# Fitting a nanobody to a DUF2158 protein

The target is a DUF2158 domain-containing protein from Burkholderiales. The site consists of strands rich in valine and other nonpolar residues, bordered by loops. Such side chains offer few directional interactions, so the chemical problem is how to make a binder settle in one particular orientation.

Target: MAIKLAVGDVVELKSGGPLLTVVKDRVEQGSKFVQVAWFDGAAVLKQEVLPKDSLQVKGVKPSPEGAAVPTAE

Starting nanobody: QVQLQESGGGLVQAGGSLRLSCAVSGSGFSILEMGWYRQAPGKQREFVASIYSNGLTRYRDSVKGRFTISRDNAKNTVYLQMNSLKPEDTAVYYCNALALDFDLGDLVPAYWGQGTQVTVSS

Co-folded model of the target and the binder:
């Protein structure tokens, strides 16, 4: 099942590694990829295009409407 | 455009504390991540701490438990509380931000402050 990602989401590779910030959804590539950015330990900004399925979300965004009720709002 | 203004550096004795501040101003952007890096003379710039728009924080292992990064969303200001300072913490501390601006290219720019000197005497 494809993971849903939005600009600003914090993710990591499922294999581990640094925290990555989603900066662009690569819609032109069938929405299977995102562009991420991060700073390495030496303050160098890195950006890469990665498959969504290689990533897992870190941190919590509020549920759109459904956290306290069965139906999404 | 993003403007970063740092403050709070200075000279302090070992064991002391300082709080650094980094205020973000300007328009036409969304801040995705803010953080602190430091560079001692003759050394590579190194990661200290960061805070993400979703509230997650990260720390360099050598500062965990001594430094705390926090954010005041109403003021667009990030703080670095530095406790139990050691001479090896002496460095220029740089605030940075990863921000989404209206540029439609494939790269998202990063912004840096001018740096503030922290000197810890033994």
């Amino acid at each position: 099942m494809a993971i849903k990602l939005a600009v600003g989401d914090v993710v990591e590779l499922k294999s581990g590694g640094p925290l990555l910030t989603v900066v662009k959804d690569r819609v032109e590539q069938g929405s299977k990829f995102v562009q991420v950015a991060w700073f390495d330990g030496a303050a160098v900004l890195k950006q890469e295009v990665l498959p969504k399925d290689s990533l897992q979300v870190k941190g919590v965004k509020p549920s759109p409407e459904g956290a306290a009720v069965p139906t999404a709002e | 455009q993003v403007q970063l203004q740092e403050s709070g550096g200075g000279l302090v004795q070992a064991g002391g504390s300082l709080r650094l501040s980094c205020a973000v101003s300007g328009s036409g952007f969304s801040i995705l991540e803010m953080g602190w890096y430091r560079q001692a003379p003759g050394k590579q710039r190194e990661f200290v701490a960061s805070i993400y728009s979703n509230g997650l924080t990260r720390y360099r292992d050598s500062v965990k438990g001594r430094f705390t990064i926090s954010r005041d969303n109403a003021k667009n200001t990030v703080y670095l509380q530095m406790n139990s300072l050691k001479p090896e913490d002496t460095a220029v501390y740089y605030c940075n931000a990863l921000a989404l601006d209206f540029d439609l290219g494939d790269l998202v720019p990063a912004y840096w402050g001018q740096g503030t000197q922290v000197t810890v005497s033994s």

Numbering runs sequentially along each chain rather than following an antibody scheme. Every structure and outcome here is a computer prediction, and none is a laboratory measurement. Mutations are always in the binder, and each mutant is made from, and compared with, the running best.

## 1. S30→R

The modelled interface improves with S30→R in CDR1. Serine has no steady target contact, whereas arginine lies against target V7 and hydrogen-bonds to its backbone, so its longer reach probably helps. The pose also shifts: binder D106 and A110 gain packing with target K24 and L45, respectively, while binder L107 leaves target Q47. This mutant becomes the running best.

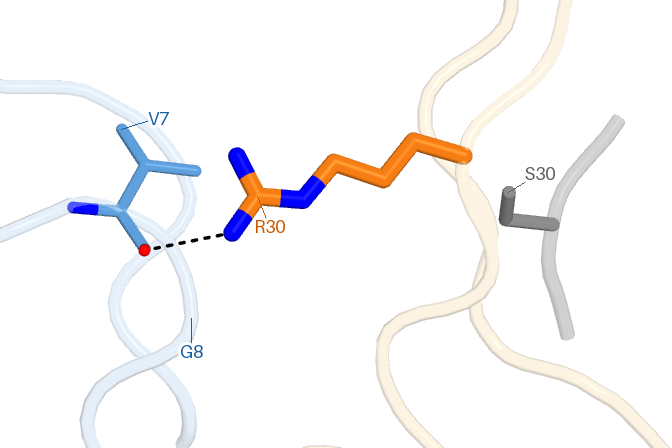
S30→R near target V7 and G8, with the old side chain gray, the new one orange and target residues blue. These views use one predicted model apiece and draw its polar contacts as dashes; the text counts only contacts that most of the models share.

## 2. L98→M

L98→M, in CDR3, underperforms badly in silico. Leucine sits among target T21, A37, F39 and L45, but with methionine the binder cannot be placed reliably. Both are nonpolar, which suggests that leucine's branched shape matters. L98 stays.

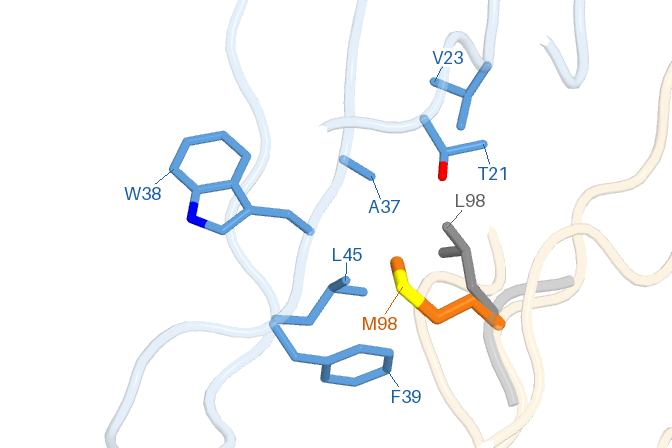
L98→M overlaid on the earlier pose, with target T21, A37, F39 and L45.

## 3. Y52→L

Y52→L in CDR2 leaves the prediction about level. Leucine covers target V10 and L19 as tyrosine does, so a ring seems dispensable. The pose shifts, bringing binder S53 against target G8, while binder E33 loses target F39 and binder L98 loses target L45. The running best keeps Y52.

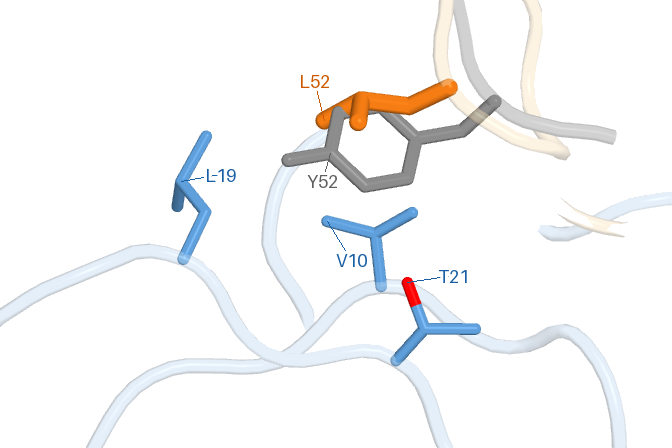
Y52→L beside target V10, L19 and T21.

## 4. R58→E

For R58→E in CDR2, the predicted effect is strongly negative. Arginine rests against target L19, and the glutamate mutant has no dependable docking. A shorter, acidic side chain may be a poor neighbor for that leucine, though the contacts cannot separate length from charge. R58 is retained.

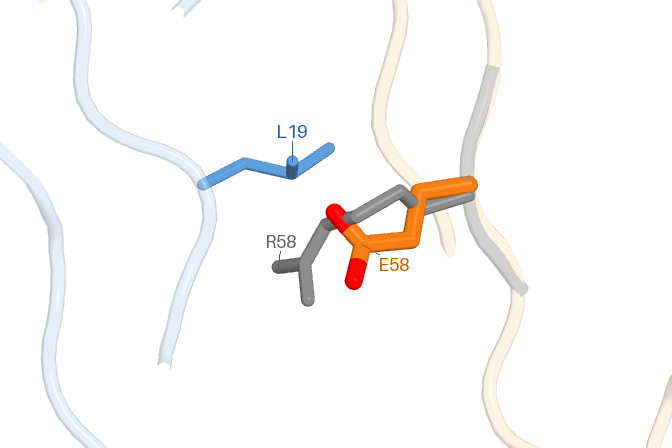
R58→E overlaid on the earlier pose, beside target L19.

## 5. N54→S/V108→T

Combining N54→S in CDR2 with V108→T in CDR3 is expected to reduce affinity sharply. N54 hydrogen-bonds to the backbone of target K58, while V108 touches target V23 and makes a backbone hydrogen bond to target Q47. The mutant's placement is uncertain. Serine may be too short, or threonine too polar, but the pair cannot tell us which. Neither is kept.

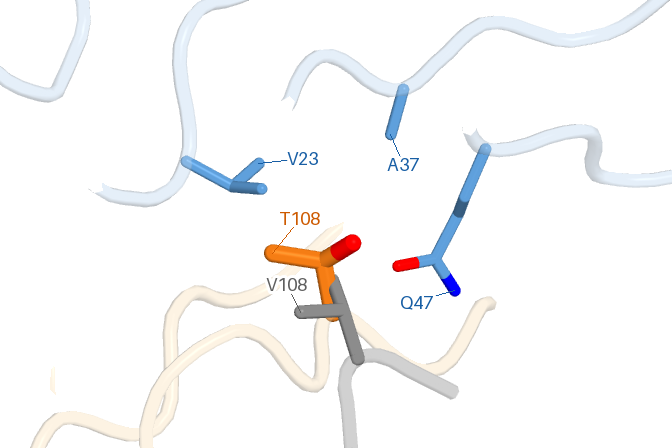
V108→T overlaid on the earlier pose, with target V23, A37 and Q47.

## 6. N54→F

With N54→F alone, the modelled interface deteriorates severely, and no trustworthy pose emerges. A phenyl ring cannot reproduce the amide's hydrogen bond to the backbone of target K58, a plausible cause. Asparagine remains.

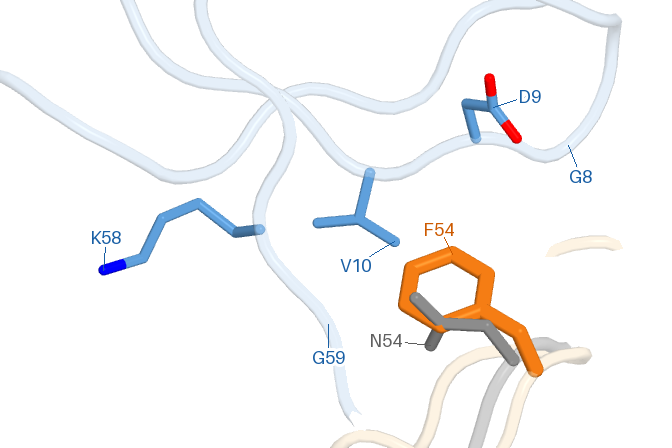
N54→F overlaid on the earlier pose, near target V10, K58 and G59.

## 7. N54→G/G55→V

The CDR2 pair N54→G/G55→V is computed to be highly unfavorable. Originally N54 bonds to target K58 and G55 grazes target V60, but the mutant finds no clear orientation. Removing the amide could be responsible, as could restricting the loop with valine. Both mutations are dropped.

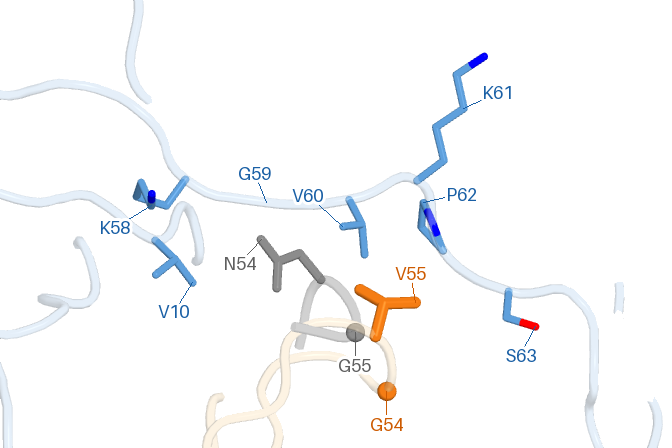
N54→G/G55→V overlaid on the earlier pose, near target V10, K58 and V60.

## 8. L98→S

L98→S has a large negative predicted effect, and the binding geometry becomes uncertain. Small, polar serine presumably cannot fill leucine's place among target T21, A37, F39 and L45. The running best is unchanged.

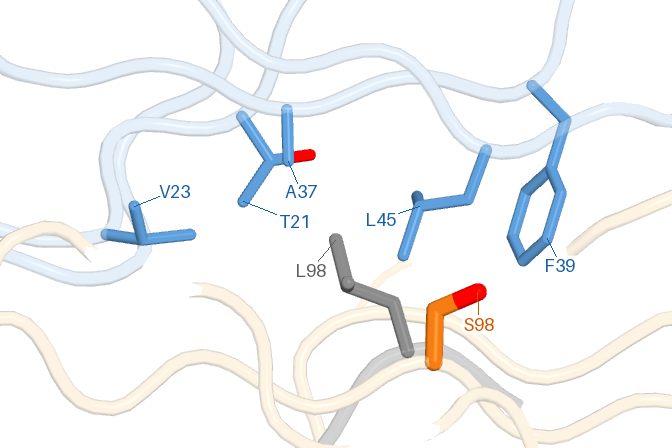
L98→S overlaid on the earlier pose, among target T21, A37, F39 and L45.

## 9. V108→P/P109→A

V108→P/P109→A, which moves a CDR3 proline back one position, outperforms the running best in silico. P108 keeps valine's contact with target V23 and lies against target Q47 in place of the backbone hydrogen bond. A109, like the proline before it, only brushes target L45. Binder D106 loses its packing and salt bridge with target K24, so that bridge appears dispensable. The loop may be held in a more suitable shape, but neither mutation can be credited alone. Both carry forward.

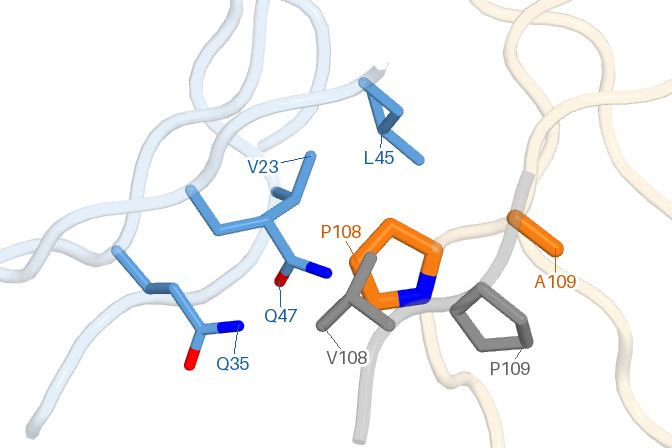
V108→P/P109→A with target V23, Q35, L45 and Q47.

## 10. E33→L

E33→L in CDR1 is expected to enhance affinity. Both side chains meet target F39, but leucine does so without bringing a carboxylate beside the nonpolar ring, which probably saves a desolvation cost. Neighboring binder L32 also gains contact with target V7 and V23. L33 joins the running best.

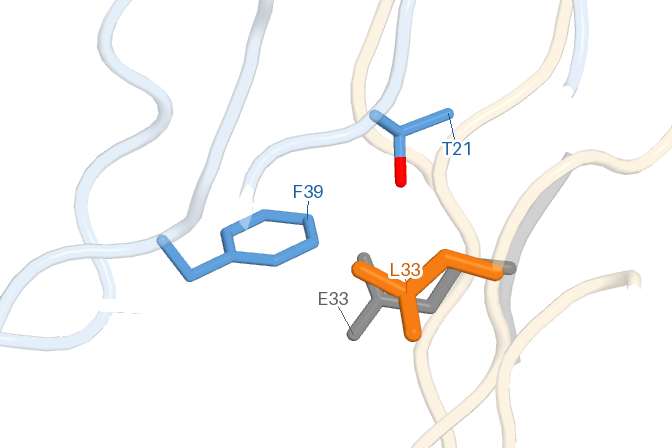
E33→L beside target T21 and F39.

## 11. G28→S

G28→S in CDR1 is computed to be roughly neutral. Glycine only skims target A72, serine has no lasting partner, and binder F29 loses its contact with A72. This edge of the interface seems to contribute little. G28 stays.

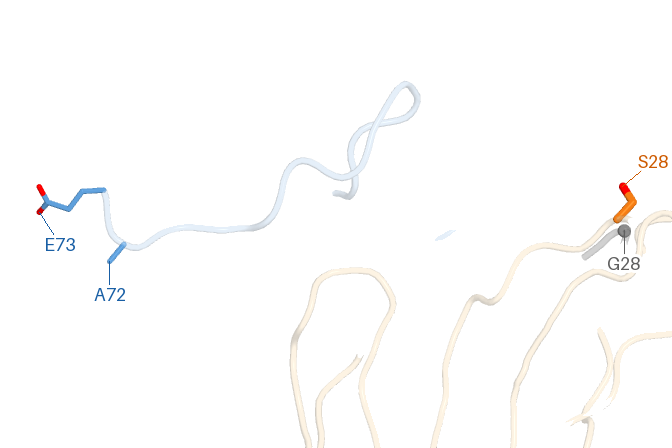
G28→S near target A72 and E73.

## 12. G28→R

The prediction hardly moves for G28→R. Arginine gives up glycine's faint touch on target A72 and finds no steady replacement, although binder L98 gains target V23. Length and positive charge apparently add little without a partner. The mutation is not adopted.

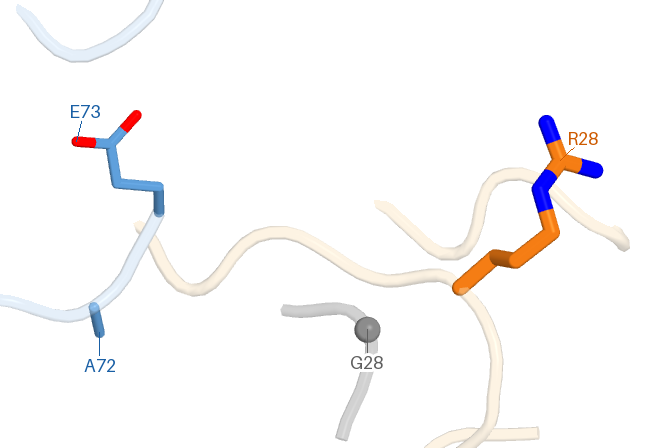
G28→R near target A72 and E73.

## 13. Y52→F

Y52→F performs about as well in silico as the running best. The ring still covers target V10 and L19, while binder F29 loses target A72. Together with the leucine mutant, this suggests that position 52 supplies nonpolar surface and does not need its hydroxyl. Tyrosine is retained.

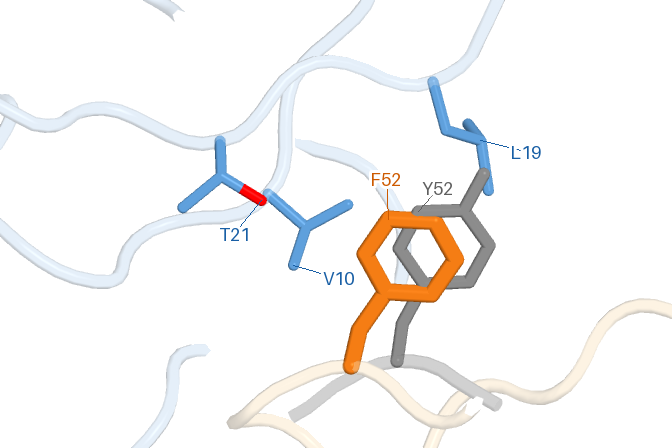
Y52→F beside target V10, L19 and T21.

## 14. L98→S

When L98→S is applied to the updated running best, the modelled interface deteriorates greatly. This time the contacts can be read: serine keeps target F39 but loses T21, A37 and L45, and binder L32 loses target V7. That supports the idea that serine leaves this patch underfilled. L98 stays.

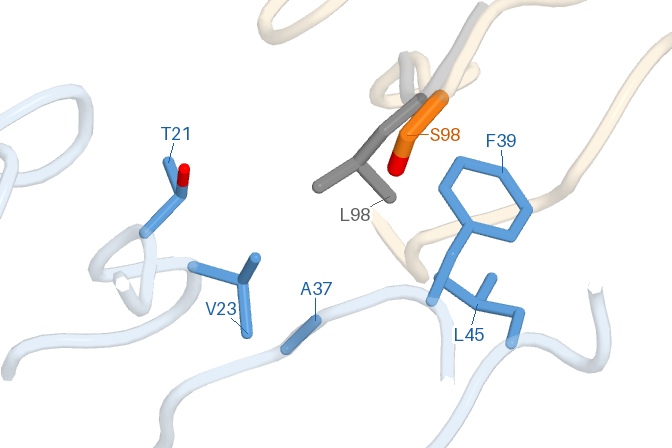
L98→S with target T21, V23, A37, F39 and L45.

## 15. G26→D/L98→R

Pairing G26→D in CDR1 with L98→R is computed to be very unfavorable, and the docking is unreliable. G26 has only a glancing contact with target A72, whereas L98 is surrounded by target T21, A37, F39 and L45. A bulky charge in that patch is the likelier problem, although this mutant does not isolate it. Neither mutation is kept.

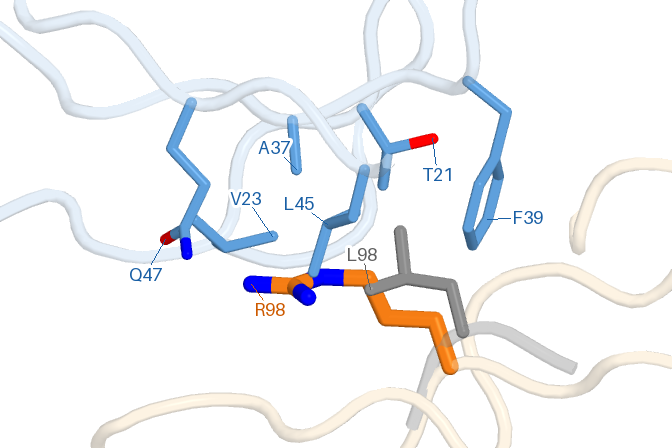
L98→R overlaid on the earlier pose, among target T21, A37, F39 and L45.

## 16. N54→F/R58→Y

The predicted effect of N54→F/R58→Y in CDR2 is negative. In the running best, N54 touches target V10 and P62 and hydrogen-bonds to the backbones of target K58 and V60. Phenylalanine contacts target V10, G59, V60 and P62 but forfeits those bonds, while Y58 preserves arginine's contact with target L19.

Elsewhere, binder R45 gains target A43. However, binder R30 and L56 lose packing with target V7 and K58, respectively, and binder S53 loses its bond to the target G8 backbone. Extra packing seemingly fails to repay the lost hydrogen bonds, though the two mutations' effects remain entangled. The pair is set aside.

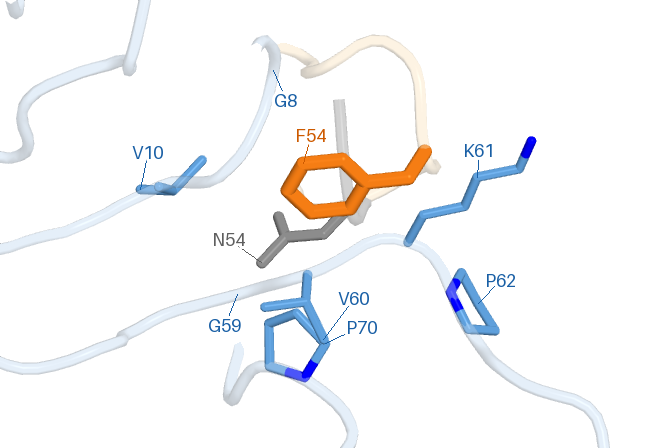
N54→F with target V10, G59, V60 and P62.

## What the target wants

The best design overall carries S30→R/E33→L/V108→P/P109→A. It far outperforms the starting nanobody in silico, and its interface is predicted with confidence.

Final nanobody: QVQLQESGGGLVQAGGSLRLSCAVSGSGFRILLMGWYRQAPGKQREFVASIYSNGLTRYRDSVKGRFTISRDNAKNTVYLQMNSLKPEDTAVYYCNALALDFDLGDLPAAYWGQGTQVTVSS

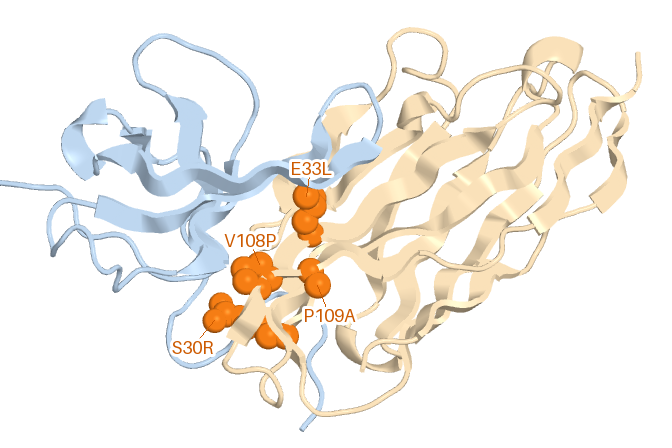
The final complex, with the target pale blue, the binder pale orange and side chains that differ from the start as orange spheres.

The predictions favor nonpolar side chains over the target's strands. Binder L98 fits among target T21, A37, F39 and L45, and leucine is preferred to glutamate at binder position 33, beside F39. Binder position 52 covers target V10 and L19 about equally well with tyrosine, phenylalanine or leucine. The binder's P108/A109 pair is favored near target V23 and Q47.

At the loops, the predictions favor side chains that hydrogen-bond to the target backbone: binder R30 to target V7, and binder N54 to target K58 and V60. Binder position 28 is indifferent to the substitutions tried.

The changes they disfavor in the binder are glutamate at position 58, next to target L19, and every tested mutant that replaces N54 or L98, even with a residue as similar to leucine as methionine.